# Side-chain changes in a minibinder against a Paraburkholderia response regulator

The target was a response regulator from Paraburkholderia, or possibly one domain of it.

Target sequence: MNLPTSKHVVLLAEDDEAIARTWTEALRLNGFKVVWAAAGESALALAKTARPDLLLTDWLLPEIDGMTLRRLFREDPALIHVPIILALASPLALPDESASALQTVYLRKPVDVSLLCATVSALLGKASEAGKPPAVDDSAGKRWP

Starting binder: SEEKRARVKELIEEVRQLVDKFVEDEDTRNVLKQMLNKILAQIASAPLEDLIASLEFTAKELRQTMKHNEEVRRRAEEIIEALKELAQ

A model of the two together, with the target as the first chain:
Amino acid sequence: MNLPTSKHVVLLAEDDEAIARTWTEALRLNGFKVVWAAAGESALALAKTARPDLLLTDWLLPEIDGMTLRRLFREDPALIHVPIILALASPLALPDESASALQTVYLRKPVDVSLLCATVSALLGKASEAGKPPAVDDSAGKRWP
Amino acid sequence: SEEKRARVKELIEEVRQLVDKFVEDEDTRNVLKQMLNKILAQIASAPLEDLIASLEFTAKELRQTMKHNEEVRRRAEEIIEALKELAQ
């Protein structure tokens, strides 16, 4: 098995099985564990037991849609810190990220899987560095008192 | 076409009225209205197919948000059908 051991769990909420397979394969090849739910209620139930590091959800999702799922994550102290990616098929109208105090990133479908994996990595990198001072020194070793 | 763009503009306002009247959650209402405003801002300049697809997405979200309100669900479905006919 050439896949790296994943440290981070991505909860994928996506009702289209073909899309879910494609995204899961790409994410796993990039070192992530993926737990998949085909509907919003099962995604919420899995979130409470699997404790994901990131939610990747389609916006239009059966039962509980992606926007409601996001709101419920932000209302739950165990999930409030989880970064969220919402995927939507609206060519002209992506909501502004500033509409939320916590990290939500909107991606326009069809989503390039390279962009998807890079976005997941960036969000998980930021989440894991929260609360740590940056070691701002670059190759030049510059420091401030 | 100018005639089709005028029809899309009418449908934007129909969705806005439903959102304003029936979507009680303020965050959801504001997100949907922001999306409608972005479509409307581009009514003259964007490709017609992109206007239609963006409004169809917004109407589908309204339908889902209000799935238990039969009046809103029916009107959202009528708007979605009108958009599909306009795309032909």
């Amino acid at each position: 098995m050439n896949l790296p051991t994943s440290k981070h769990v991505v909860l994928l909420a996506e009702d289209d099985e073909a899309i879910a397979r494609t995204w899961t394969e790409a994410l796993r090849l990039n070192g992530f564990k993926v737990v998949w739910a085909a509907a919003g209620e099962s995604a919420l139930a899995l979130a409470k037991t699997a404790r994901p590091d990131l939610l990747l959800t389609d916006w239009l999702l059966p039962e509980i849609d992606g926007m409601t799922l996001r709101r419920l994550f932000r209302e739950d102290p165990a999930l409030i810190h989880v970064p969220i990616i919402l995927a939507l098929a609206s060519p002209l109208a992506l909501p502004d990220e500033s509409a939320s105090a916590l990290q939500t990133v909107y991606l326009r479908k069809p989503v390039d899987v390279s962009l998807l994996c890079a976005t997941v990595s960036a969000l998980l990198g930021k989440a894991s560095e929260a609360g740590k001072p940056p070691a701002v020194d670059d190759s030049a070793g510059k420091r401030w008192p | 076409s100018e005639e089709k763009r005028a029809r899309v503009k009418e449908l934007i306002e129909e969705v806005r009225q439903l959102v304003d009247k029936f979507v009680e959650d303020e965050d959801t209402r504001n997100v949907l209205k922001q999306m409608l405003n972005k479509i409307l801002a581009q009514i003259a300049s964007a490709p017609l197919e992109d206007l239609i697809a963006s409004l169809e997405f917004t109407a589908k979200e309204l339908r889902q948000t209000m799935k238990h309100n039969e009046e809103v669900r029916r009107r959202a479905e009528e708007i979605i059908e009108a958009l599909k006919e306009l795309a032909q």

All structures and effects described here are computed predictions and may not match real binding.

## Helix 2 and the neighboring positions

With M35Q and E61G, predicted binding went down sharply. From binder helix 2, M35 had packed against target W59, A93 and P95, while E61 in helix 3 had hydrogen-bonded to the same tryptophan. The variant could not be placed reliably on the target. A polar amide may have suited that nonpolar patch poorly, and glycine may have loosened the helix.

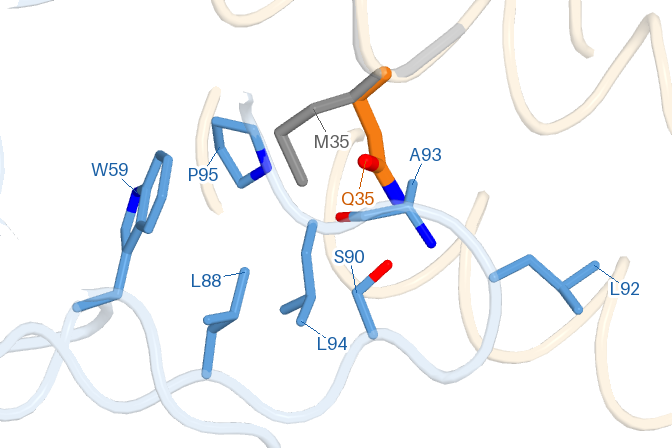
M35Q overlaid on the earlier pose near target W59, A93 and P95, with the old side chain gray, the new one orange and target residues blue. Throughout, dashed lines are the polar contacts of just the one model drawn; the description keeps to bonds found in a majority of the models.

The A46Y and A53V changes together hurt predicted binding badly, leaving no dependable pose. Binder A46, in a loop, had rested against target L92, and A53, in helix 3, against target P91. Larger side chains may have crowded these close contacts.

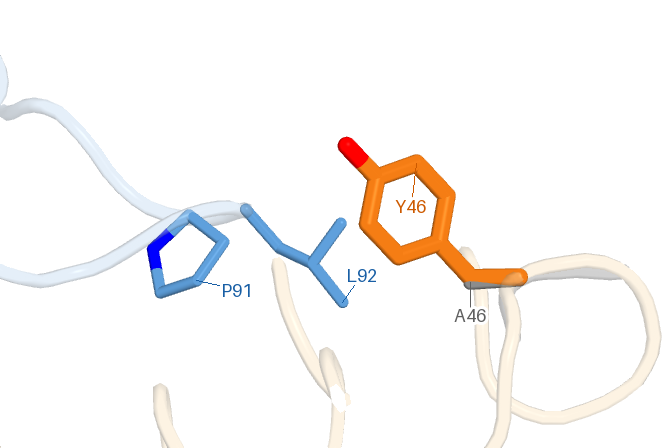
A46Y overlaid on the earlier pose beside target P91 and L92.

All told, the D25L and Q34N variant was predicted to bind far more weakly, and its placement was uncertain. Binder loop residue D25 had only grazed target R71, whereas Q34 in helix 2 had hydrogen-bonded to the backbone of target D96. Asparagine may have been too short for that bond, and leucine removed a negative charge near the arginine.

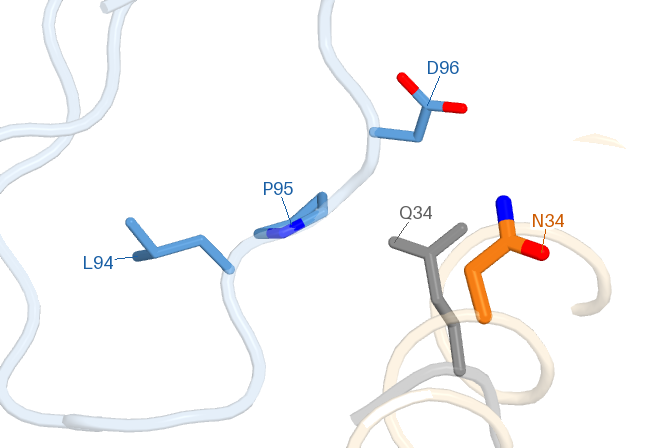
Q34N beside target L94, P95 and D96.

Q34H and A53L were examined next. Predicted binding was diminished, again without a trustworthy pose. Histidine may not have reproduced glutamine's bond to the target D96 backbone, and leucine added bulk where alanine had met target P91.

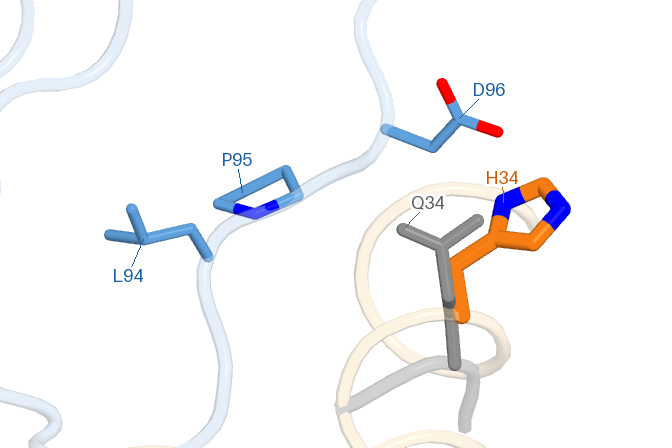
Q34H beside target L94, P95 and D96.

Where D27Y and Q34K were made, modelled affinity fell steeply. Binder D27, in helix 2, had formed a salt bridge with target R70, which uncharged tyrosine could not replace. Lysine might in principle have paired with target D96, but no reliable pose emerged to support that.

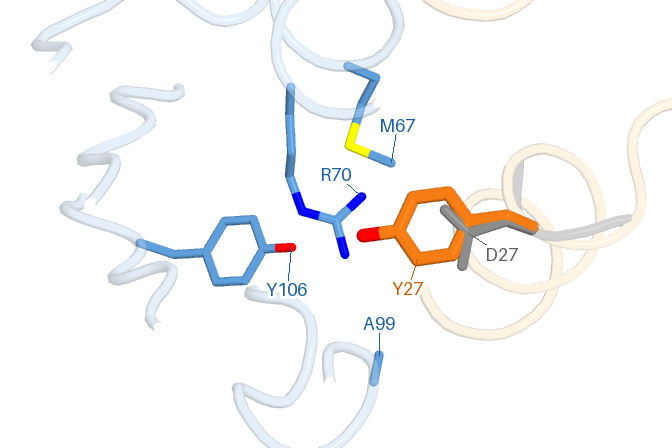
D27Y overlaid on the earlier pose near target M67, R70 and Y106.

When introduced together, D25N and A46V severely impaired predicted binding and left the pose unresolved. As with A46Y, enlarging the alanine against target L92 accompanied a large loss, suggesting little room there. Removal of the binder's charge near target R71 may also have contributed.

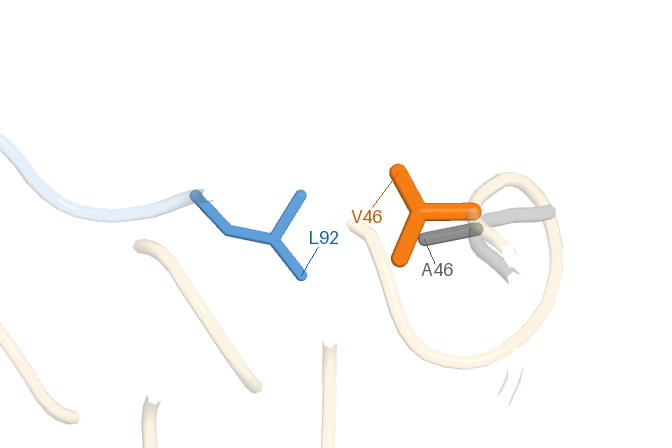
A46V overlaid on the earlier pose beside target L92.

## Helix 3 and the surface around target W59

With E61R and K67Q, predicted binding went down, and no convincing placement was found. Binder E61 had bonded to target W59 but lay near the like-charged target D65, and binder loop residue K67 had bonded to the backbone of target E63. Arginine offered a complementary charge at position 61 but may have been too bulky, while glutamine removed a positive charge near an acidic stretch of the target.

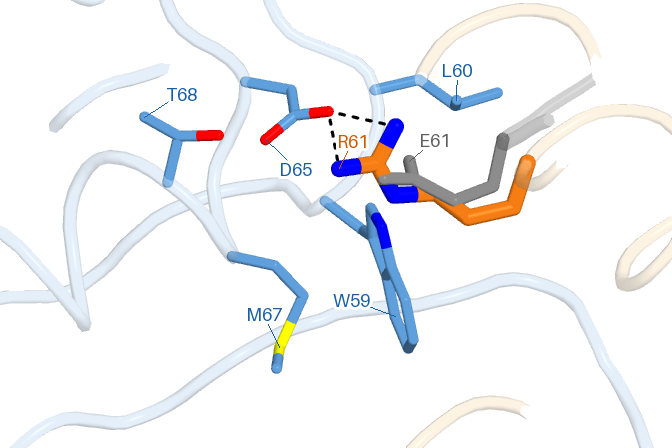
E61R near target W59, L60 and D65.

The M35N and F57L changes hurt predicted binding greatly, with no secure pose. Binder F57, in helix 3, had covered target W59, L60, L88, A89 and S90, and M35 had also touched that tryptophan. Both replacements reduced the nonpolar surface available to it, a plausible cause of the loss.

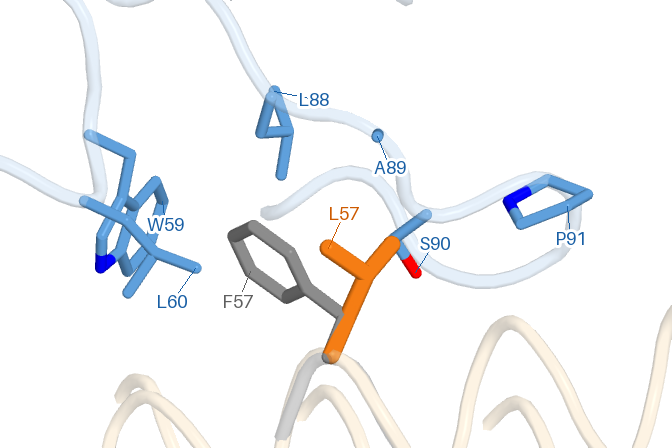
F57L overlaid on the earlier pose near target W59, L60, L88, A89 and S90.

Overall, the F57V and K67R variant was predicted to bind far more strongly, and it became the working design. Binder V57 reached only target A89 and S90, while R67 kept the backbone bond to target E63 and added packing against it. Binder T28 gained contact with target M67, L32 with target W59, and S54 a hydrogen bond to target S90. Binder E61 lost its bond to target W59 but also its unfavorable approach to target D65. The arginine or these wider adjustments may have outweighed the loss of the ring.

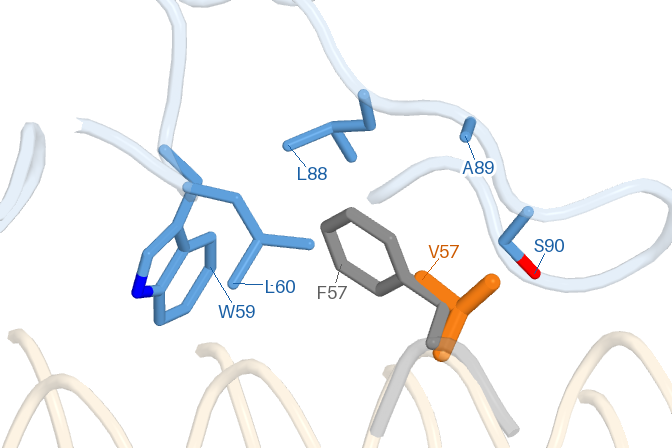
F57V near target W59, L60, L88, A89 and S90.

L51V and T65R, both in helix 3, were then examined. Predicted binding was greatly diminished. Binder V51 still touched target L92, and R65 traded threonine's hydrogen bonds to target W59 and D65 for a salt bridge with D65 and a bond to target T68. However, binder E61 again approached target D65, and binder D25, Q34 and K38 lost packing on target R71, P95 and L94, respectively. The new salt bridge apparently did not compensate.

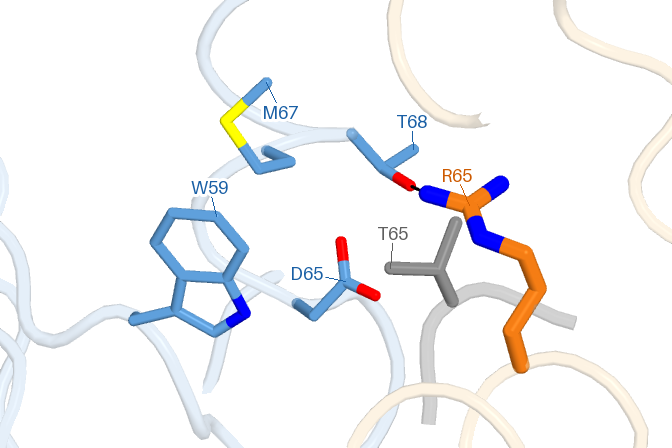
T65R near target W59, D65 and T68.

Where V57F and E61A were made, modelled affinity climbed, and both changes entered the working design. The restored phenylalanine regained target W59, L60 and L88. Binder A61 still packed on target W59, without placing an acid near target D65. Broader nonpolar packing and the removal of that charge probably outweighed the contacts lost by binder T28, S54 and T65, though the two changes could not be credited separately.

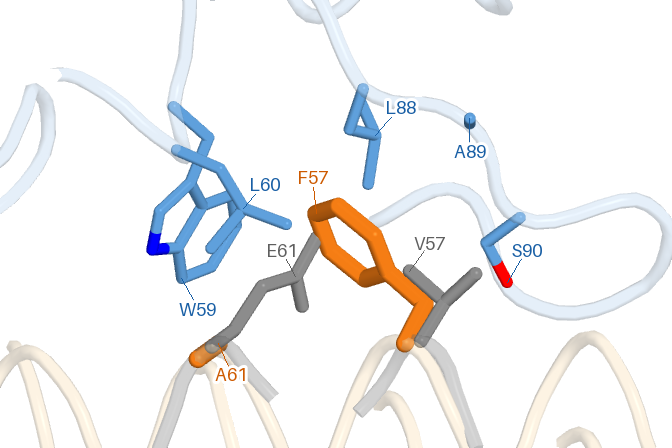
V57F and E61A near target W59, L60, L88, A89 and S90.

Introduced into this design, Q34E and F57I strongly impaired predicted binding. Binder E34 kept the backbone bond to target D96 but brought a negative charge close to that aspartate. Binder I57 reached only target A89 and S90, although M35 picked up target L88. Since valine had shown the same limited reach in an improved variant, lost ring contacts need not explain the decline, and charge repulsion was a plausible contributor.

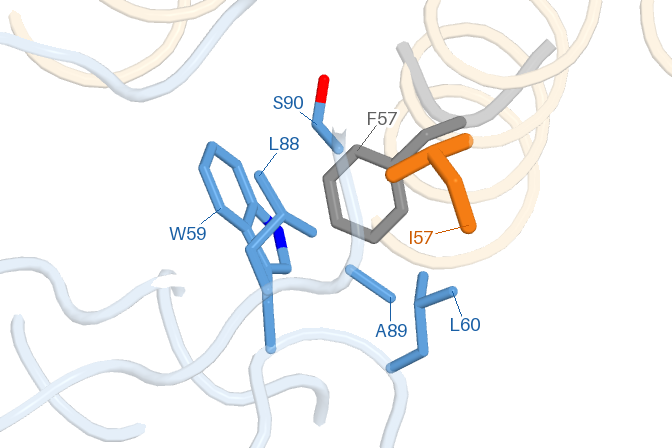
F57I near target W59, L60, L88, A89 and S90.

## Polar contacts and the borders of the nonpolar patch

With D25A and D27E, predicted binding stayed about level, and neither change was kept. Binder A25 largely withdrew from target R71, while E27 preserved the salt bridge with target R70 and added packing on target M67. Binder T65 lost a hydrogen bond to target D65. Either acid therefore appeared workable at position 27, and the charge at position 25 seemed dispensable in this setting.

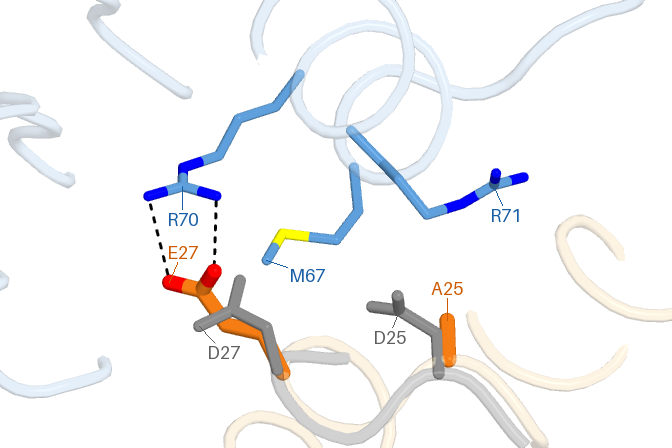
D27E and D25A near target M67, R70 and R71.

The L32Y and K60G changes were roughly neutral for predicted binding and were not carried forward. In binder helix 2, tyrosine packed on target W59 as leucine had. In helix 3, glycine gave up lysine's contact with target L60. Both positions seemed tolerant, although opposing effects could have cancelled.

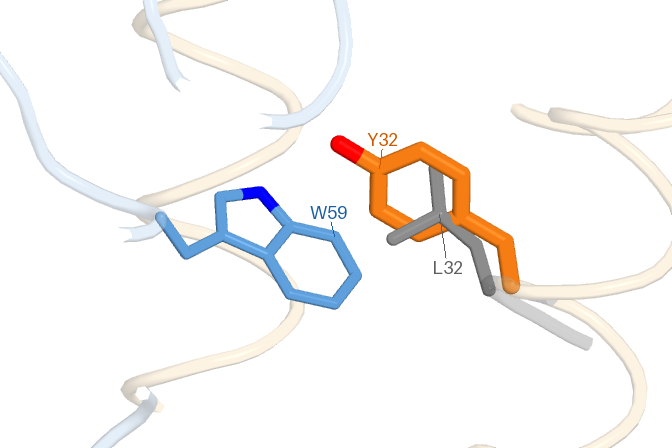
L32Y beside target W59.

Taken as a whole, the K38S and A61V variant was predicted to bind far more weakly. From binder helix 2, K38 had formed a salt bridge with target D96 and a hydrogen bond to the target L94 backbone. Serine lost both and bonded to the target L92 backbone instead. Binder V61 added contact with target L60, but binder L32 lost target W59. The missing salt bridge offered a likely explanation, possibly compounded by crowding at position 61.

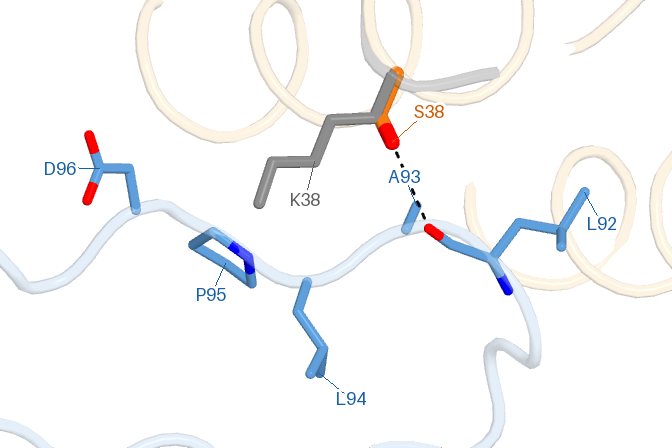
K38S near target L92, A93, L94 and D96.

T65Q and M66G, both in helix 3, were examined together. Predicted binding was enhanced, and both joined the working design. Binder T65 had bonded to target D65, and the longer glutamine reached both D65 and target T68. Binder T28 regained target M67, while S54 lost packing on target L92. Position 66 made no stable target contact before or after, so glutamine was the more direct explanation, but an indirect effect of glycine remained possible.

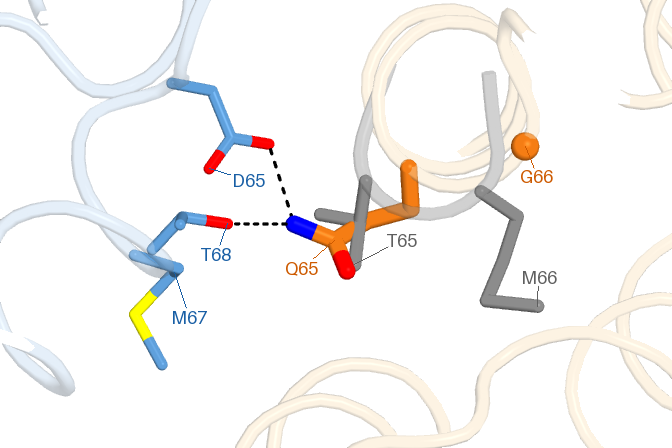
T65Q and M66G near target D65, M67 and T68.

Where K38Y and A61M were made, modelled affinity dropped markedly. Binder Y38 packed on target A93 and L94 but lost lysine's salt bridge and backbone bond. Binder M61 extended to target L60 and D65, while binder I39 lost target A93. As with K38S and A61V, added packing apparently could not replace the lysine's polar contacts.

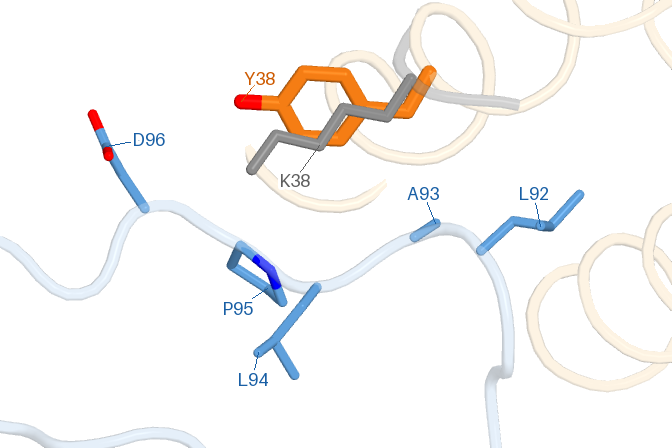
K38Y near target A93, L94 and D96.

## What the predictions favor

The best design carried E61A, T65Q, M66G and K67R, with F57 restored. It had a confidently modelled interface and was predicted to bind far more strongly than the starting binder.

Final binder: SEEKRARVKELIEEVRQLVDKFVEDEDTRNVLKQMLNKILAQIASAPLEDLIASLEFTAKALRQQGRHNEEVRRRAEEIIEALKELAQ

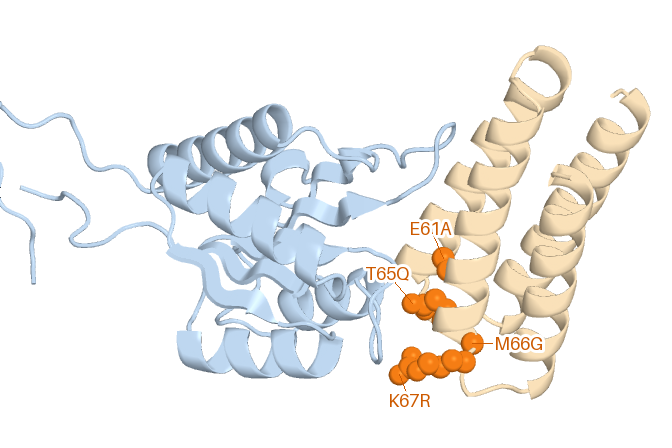
The whole final complex, with the target pale blue, the binder pale orange and side chains that differ from the start shown as orange spheres.

Every variant combined two changes, so preferences at single positions remain inferences. The predictions favored a nonpolar center, with binder V31, L32, M35 and F57 around target W59 and a small alanine at binder position 61. Phenylalanine gave the broadest coverage at position 57, although valine was workable. Against target P91 and L92, they favored keeping binder A46, L51 and A53.

Around this center, they favored an acid at binder position 27 for target R70, and binder Q34 and K38 for target D96 and the nearby backbone. On the other side, they favored binder Q65 for target D65 and T68, and binder R67 for target E63.

The predictions argued against polar replacements for binder M35, extra bulk at binder positions 46, 53 and 61, loss of binder K38, and acids close to target D65 or D96.